Reading a charged surface: a three-helix minibinder against precorrin-2 dehydrogenase

The most distinctive feature of this site is an arginine on a target helix, with more arginines and lysines close by. It gives a binder an obvious handle: a strong positive charge that acidic side chains can pair with. The target is precorrin-2 dehydrogenase from Lachnospiraceae, and the chain shown may be one domain of it. The binder is a 94-residue minibinder built from three helices. The structures here are computed, and so are the shifts in binding: all of them are a model's expectations, and none has been measured.

Target sequence: MKKPFFPMFVDLSEKRIVIVGGGKVAARRACTLAAFASDILVASPEAEEEIHQLERDKVLKWYRGTYHESLLDKADIVLAATDDAALNEEVARCCRKRGILVNTSHKKELCDFYFPAVAIQGNVVAGITASGQDHAKARKAAGQIRLALKDLEKEDISTNE

Starting binder sequence: SEDLELYKRELEELRKDANQLRREIRRFEKSAQNGNKAIADKLKRKALQIIANFAMLAEASDDIEDKEFKKEKESLKKSLRSVTDLFNEVKAKQ

Here is the predicted structure of the unmutated complex.
């Protein structure tokens, strides 16, 4: 990839998001997306306790089972976030056939978009990527931005007199 | 390191607290009247943002220095305390 992806802010409030996988990566993606989207399905045979908590809080729905293609029905965005590369590639192939935007956790070349590191303070959102190549650098940068944004926290909390 | 593992455990507990707060705000919102319903919705959204920031910090735990992790954790803890305090004030007035 010669040029970086252009950052765009997308309205996810009416979008259906399917996360294939129930591990720590899937759980963290779901937590981040919960601040932006309301229709999140996690599909996996097993799930981290964090996903169970989110389901109890009605933040997401959990499909307990192995992946099958019909789980992608009406999905706008799919995250293939399993530790099984072959499964992630099958999910990506199915998404392309259906015209669904897909991100895979294991291979950037299969991604239509990068999942950003995010910093949020009030109505200010920063999304950071190192073009899908250096997630650690992106996470470090997001942390520094998050700290820099904390001065806005006082304004957000105190201005609602 | 041992300090990092302590900070990770503290982060996990703070995340549980944030989710509990969100649940309490949601319950209050259902019975709230007029302006209190709007305030409760705003506090619920702030709790979700804090939860998202906790998740991102947890993901970064092996990528950043212990000192930076601690700074972010403490910043988010203060944010959570501020939302909790405001919610308790709103609750006390209804």

The arginine in question is the target's Arg139. In the starting model, the binder's Glu59 and Asp63, both on helix 2, form salt bridges with it. Further along, Glu72 on binder helix 3 pairs with target Arg146. Helix 1 does the reverse: its Arg15 and Arg23 pair with the target's Glu50 and Asp57. Between these charged zones, helix 2 lies over a more apolar strip that includes Cys31, Ala117, Val118 and Ile120 of the target. Each mutant below is compared with the running best, which at first is the starting design.

Does the Arg27Glu mutant retain less affinity for the target than the running best?

Prediction: no, it retains about the same. Position 27 is on binder helix 1, and neither the arginine nor the glutamate makes a steady contact with the target. That probably explains why even a reversal of charge matters so little here. Nearby, the binder's Arg26 gains a hydrogen bond to the backbone of target Asp57, with no visible benefit. The running best is unchanged.

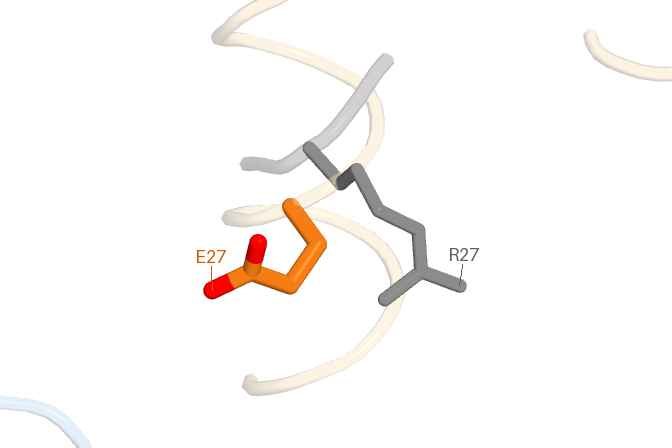
Close-up of Arg27Glu, with the old side chain in gray and the new one in orange; no target residue is close enough to be drawn. Dashes in these pictures mark polar contacts in a single prediction; the discussion ignores those that don't recur across predictions.

Does the Arg23Leu + Ala52Glu mutant hold on to the target more tightly?

Prediction: seemingly not; its grip loosens greatly. Arg23, on helix 1, had a salt bridge with target Asp57. Ala52, on helix 2, sat lightly against Cys31, Thr32, Ala35 and Ile120. The model can't place either new side chain with confidence. Leucine has no charge to offer Asp57, which may be part of the loss, but the two swaps came together and can't be separated. The running best stays.

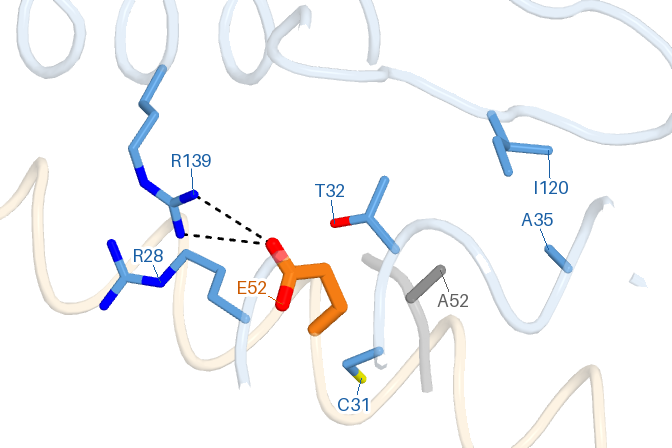
Close-up of Ala52Glu, with target residues Arg28, Cys31, Thr32, Ala35, Ile120 and Arg139.

Better, worse or tie: which tag fits the Arg22Gln + Ile64Lys mutant?

Prediction: worse. On helix 1, the side chain of Arg22 made a hydrogen bond to the backbone of target Asp57. Ile64, in the loop after helix 2, rested against target Lys140. Neither replacement settles into a reliable position. Glutamine is shorter than arginine and uncharged, so it may serve Asp57 less well, though the pair doesn't show which swap costs more. The running best is kept.

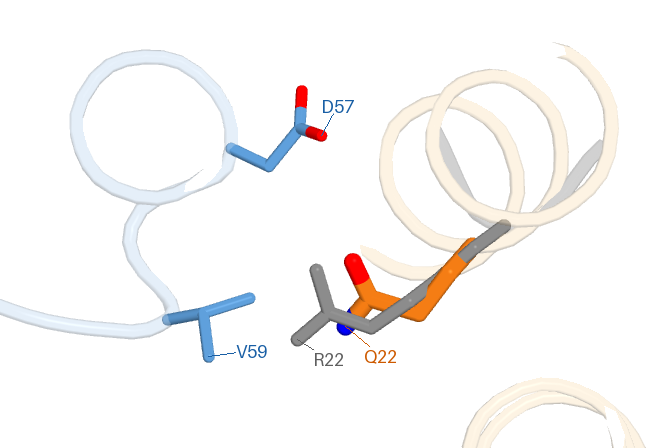
Close-up of Arg22Gln, with target residues Asp57 and Val59.

What is the binding consequence of the Arg15His + Asn53Trp mutant for the target?

Prediction: reduced binding. Arg15 on helix 1 had a salt bridge with target Glu50. Asn53 on helix 2 did two jobs, with hydrogen bonds to the backbone of Ile120 and to Arg146. Both new side chains are left without a trustworthy placement. Tryptophan is far bulkier than asparagine and much less polar, so it is plausibly a poor stand-in, but the histidine may share the blame. This mutant is not carried forward.

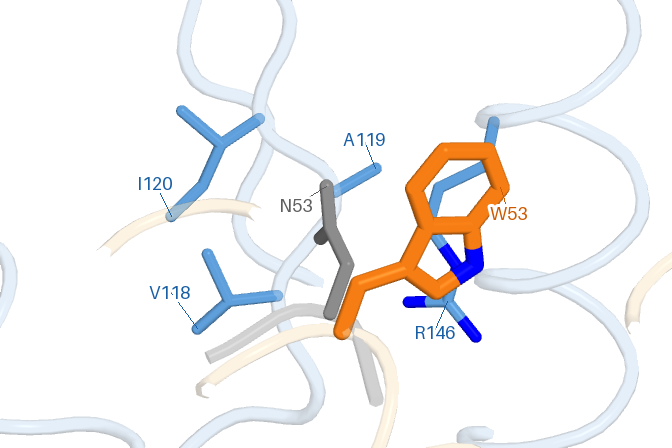
Close-up of Asn53Trp, with target residues Val118, Ala119, Ile120 and Arg146.

Does the Ala55Glu + Glu59Asp mutant damage binding to the target?

Prediction: it does; binding suffers badly. Both positions are on helix 2. Ala55 lay against target Cys31, while Glu59 formed salt bridges with Arg29 and Arg139 and also touched Arg28. The model is unsure where either new side chain goes. Aspartate keeps the negative charge but is shorter, so it may reach the arginines less well. How much of the drop belongs to the larger, charged residue at 55 remains unknown. The running best holds.

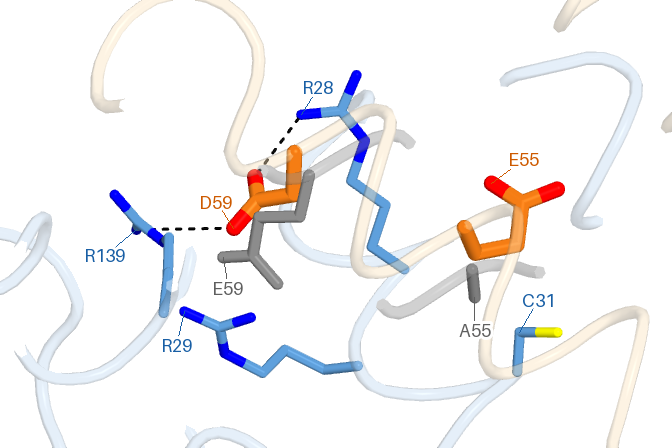
Close-up of Glu59Asp and Ala55Glu, with target residues Arg28, Arg29, Cys31 and Arg139.

Does the Arg22Met + Leu48Asn mutant represent an improvement in binding to the target?

Prediction: no, a regression. This is a second look at position 22, where arginine reaches the backbone of target Asp57. Leu48, on helix 2, only grazed Ala34 and Ala35. Neither new residue has a dependable pose. Methionine's side chain can't donate a hydrogen bond as arginine's can, which may contribute. Both mutants that replace Arg22 are now predicted to be worse, but each carried a second swap. The running best does not change.

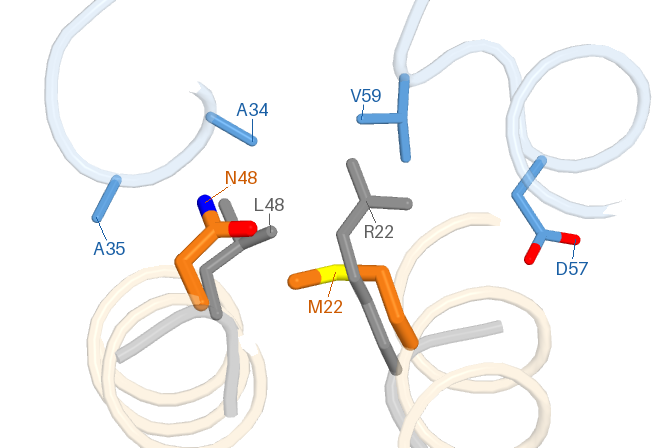
Close-up of Arg22Met and Leu48Asn, with target residues Ala34, Ala35, Asp57 and Val59.

Does the Ile64Lys + Lys71Met mutant retain less affinity for the target than the running best?

Prediction: no, it retains about the same. Ile64 gives up its contact with target Lys140, and Lys71, on helix 3, gives up Leu147. Other contacts shift as well. Binder Glu12 gains a salt bridge with Lys24, Leu48 meets Ala34 and Ile51 meets Cys31, while Lys42 loses Asn160 and Ala55 loses Cys31. The gains may offset the losses. Ile64Lys is at least tolerated in this pairing. The running best stays in place.

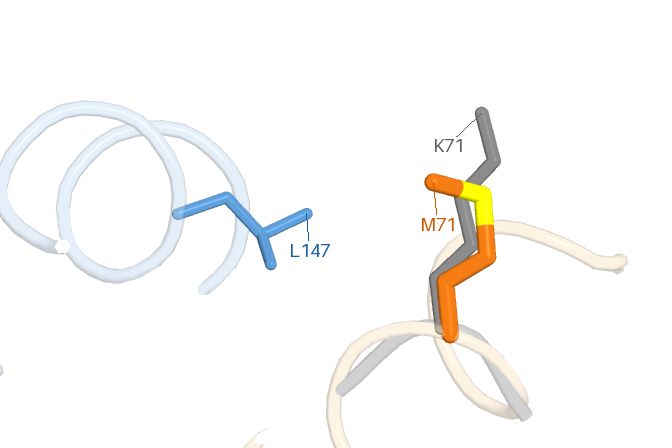
Close-up of Lys71Met, with target residue Leu147.

Does the Arg81Gln mutant hold on to the target more tightly?

Prediction: seemingly not; its grip stays similar. Arg81 is on helix 3 and has no steady contact with the target, and glutamine has none either. Removing a positive charge here leaves the modelled interface as it was, probably because the side chain takes no direct part in it. The running best remains.

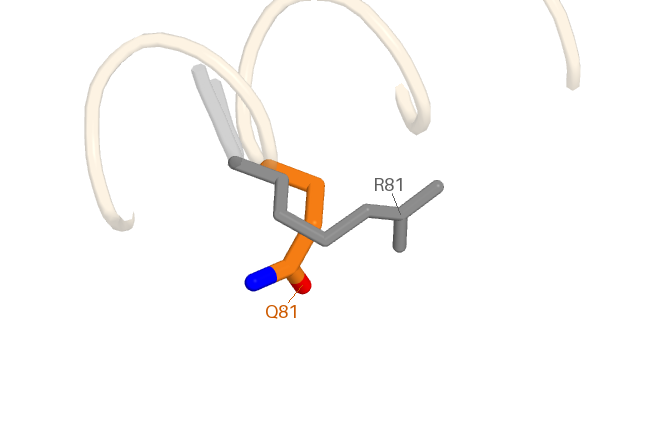
Close-up of Arg81Gln; no target residue is close enough to be drawn.

Better, worse or tie: which tag fits the Lys78Glu mutant?

Prediction: better, and by a large margin. Lys78, on helix 3, had no steady partner. Glu78 forms a salt bridge with target Lys150. The likely reason is simple: a positive side chain facing a positive one becomes a negative side chain that can pair with it. On helix 1, Glu12 now touches Glu50, Lys16 touches Gln53, and Arg26 bonds to the backbone of Asp57. Lys42 loses Asn160 and Ala55 loses Cys31, yet the overall prediction still rises. Lys78Glu is carried forward in the new running best.

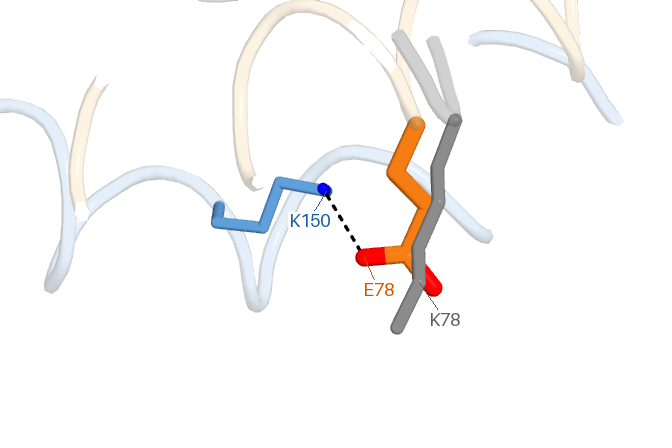
Close-up of Lys78Glu, with target residue Lys150.

What is the binding consequence of the Glu72Gln mutant for the target?

Prediction: strongly reduced binding. Glu72 on helix 3 lies against target Gly143 and Leu147 and has a salt bridge with Arg146. Glutamine is almost the same size and keeps both neighbours, but it has only a hydrogen bond to Arg146. The lost negative charge is the likeliest cause. Arg15, Ala55 and Glu59 pick up contacts with Glu50, Cys31 and Arg139, and these don't rescue the prediction. The running best keeps Glu72.

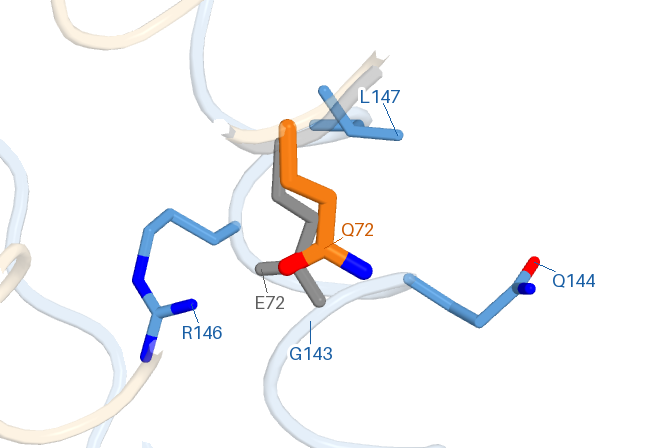
Close-up of Glu72Gln, with target residues Gly143, Gln144, Arg146 and Leu147.

Does the Asn19Met + Met56Gln mutant damage binding to the target?

Prediction: it doesn't; binding improves. On helix 1, Asn19 had only faint contact with Leu54, Asp57 and Val59, whereas Met19 sits firmly against Asp57 and Val59. On helix 2, Gln56 keeps Met56's contacts with Ala117 and Val118, and adds hydrogen bonds to Thr32 and to the backbone of Val118. A larger apolar side chain at 19 and a polar one at 56 both look plausible as contributors, but nothing separates them. Both swaps join Lys78Glu in the running best.

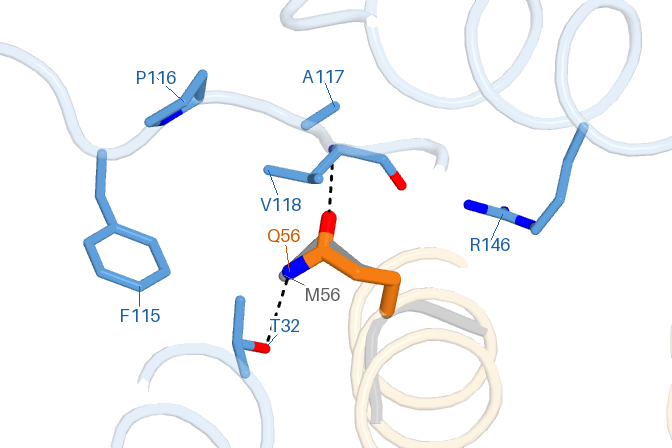
Close-up of Met56Gln, with target residues Thr32, Phe115, Pro116, Ala117, Val118 and Arg146.

Does the Glu12Asp mutant represent an improvement in binding to the target?

Prediction: no, a regression. Glu12, on helix 1, has a salt bridge with target Lys24 and also sits near the like charge of Glu50. Asp12 loses the salt bridge but keeps the unfavourable neighbour. Aspartate carries the same charge on a shorter side chain, so reach is the probable problem. Contacts nearby also shift: Arg15 leaves Cys31, Lys16 leaves Gln53, and Met19 trades Val59 for Leu54. The running best retains Glu12.

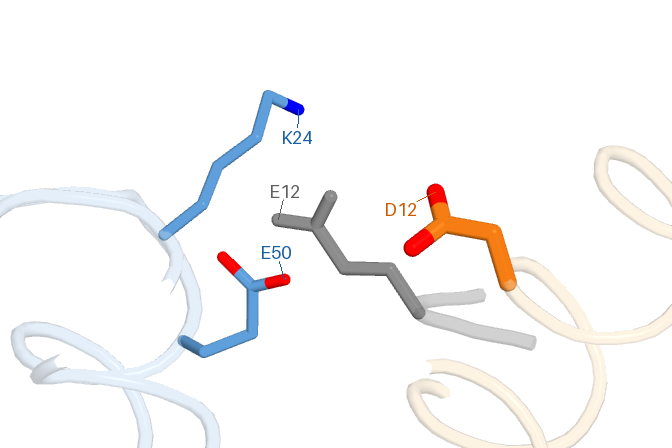
Close-up of Glu12Asp, with target residues Lys24 and Glu50.

Does the Glu72Asp mutant retain less affinity for the target than the running best?

Prediction: no, it retains about the same. Asp72 gives up the contacts with Gly143 and Leu147 but keeps the salt bridge with Arg146. Beside it, Ser75 gains a hydrogen bond to Lys150 and Leu76 meets Arg146. Set against Glu72Gln, this suggests that the negative charge at 72 matters more than the exact length of the side chain. The running best is unaltered.

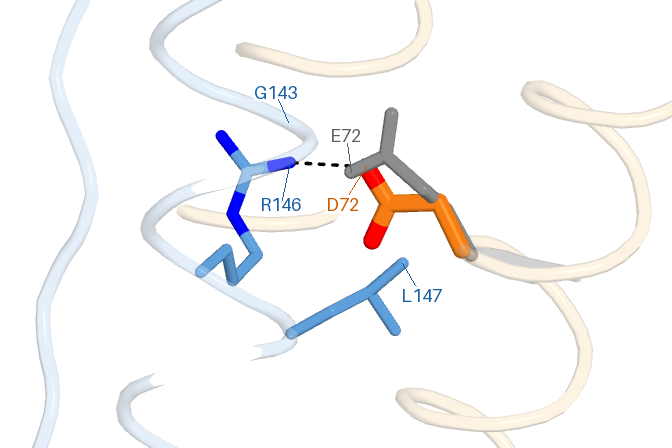
Close-up of Glu72Asp, with target residues Gly143, Arg146 and Leu147.

Does the Phe87Tyr mutant hold on to the target more tightly?

Prediction: seemingly not; its grip stays similar. Position 87 is on helix 3, and neither aromatic ring has a steady contact with the target. The swap adds one polar group to a side chain outside the interface, so a small effect is unsurprising. Arg26 loses its contact with target Lys58, at no evident cost. The running best stands.

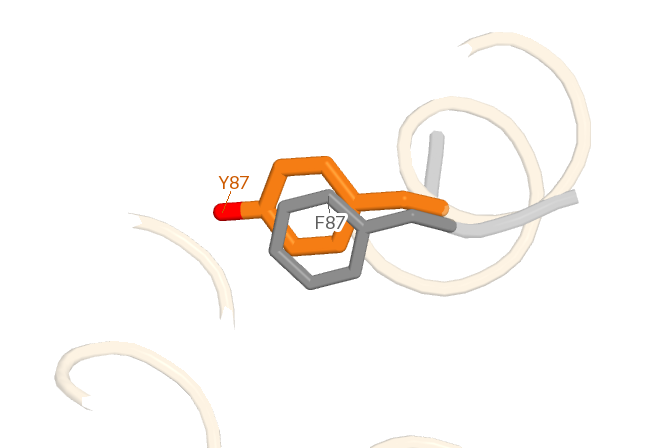
Close-up of Phe87Tyr; no target residue is close enough to be drawn.

Better, worse or tie: which tag fits the Asp63Glu mutant?

Prediction: worse. Asp63, on helix 2, touches Ala136 and has a salt bridge with the target's Arg139. Glu63 keeps both and adds further contact with Arg139, so the local picture doesn't explain the decline. The visible losses are on helix 1, where Arg15 leaves Cys31 and Met19 leaves Asp57 and Val59 for Leu54. Whether those shifts cause the drop is unclear. The running best keeps Asp63.

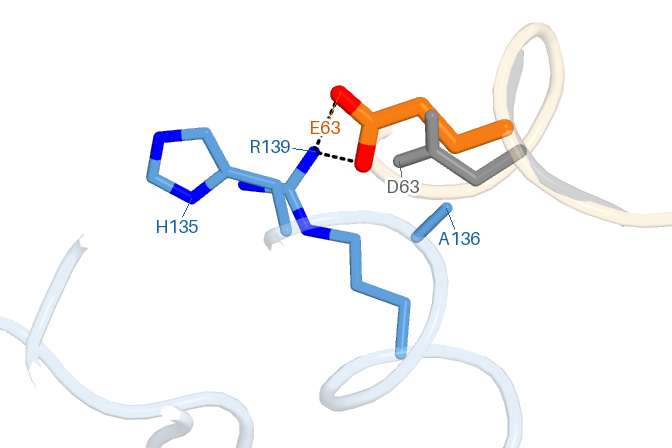
Close-up of Asp63Glu, with target residues His135, Ala136 and Arg139.

The overall best is therefore the starting design with Lys78Glu, Asn19Met and Met56Gln, and its predicted binding is far better than the start's.

Final binder sequence: SEDLELYKRELEELRKDAMQLRREIRRFEKSAQNGNKAIADKLKRKALQIIANFAQLAEASDDIEDKEFKKEKESLKESLRSVTDLFNEVKAKQ

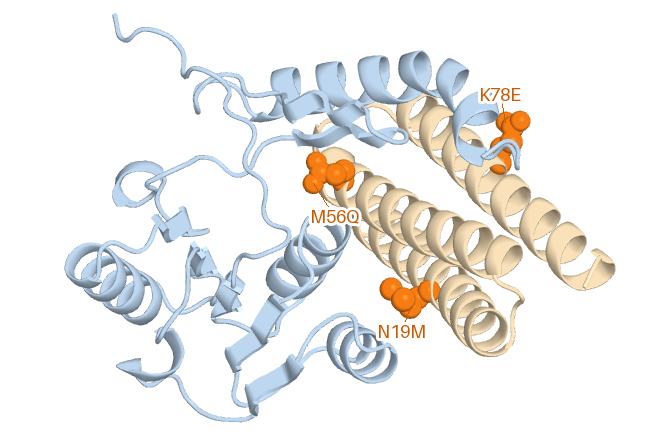
The whole final complex, with the target in pale blue, the binder in pale orange, and the side chains that differ from the start as orange spheres.

What does this target want from a binder? Above all, the predictions favor acidic side chains facing its basic helices. Glu72 opposite Arg146 and Glu78 opposite Lys150 have the clearest support, since single swaps test both. At 72 either acid is predicted to serve, while neutral glutamine is not. Asp63 opposite Arg139 is best left as aspartate. Glu59 meets Arg28, Arg29 and Arg139 and looks valuable, but it was only tested alongside a change at 55.

Helix 1 needs a mix. Glu12 should keep its full length to pair with Lys24. Arg15 and Arg23 suit the acidic Glu50 and Asp57, and arginine also looks preferable at 22, though every test of these three arginines included a second swap. Methionine at 19 gives Asp57 and Val59 an apolar neighbour, and glutamine at 56 bonds with Thr32 and Val118; the two are supported only as a pair.

On the rest of helix 2, the predictions advise caution with bulk or charge at the small Ala52 and Ala55, and with replacing Asn53, again from combined swaps. Positions 27, 81 and 87 make no steady contact and tolerate the changes tried, so they offer little to gain. The main thing to avoid is removing a negative charge that already faces an arginine or lysine of the target.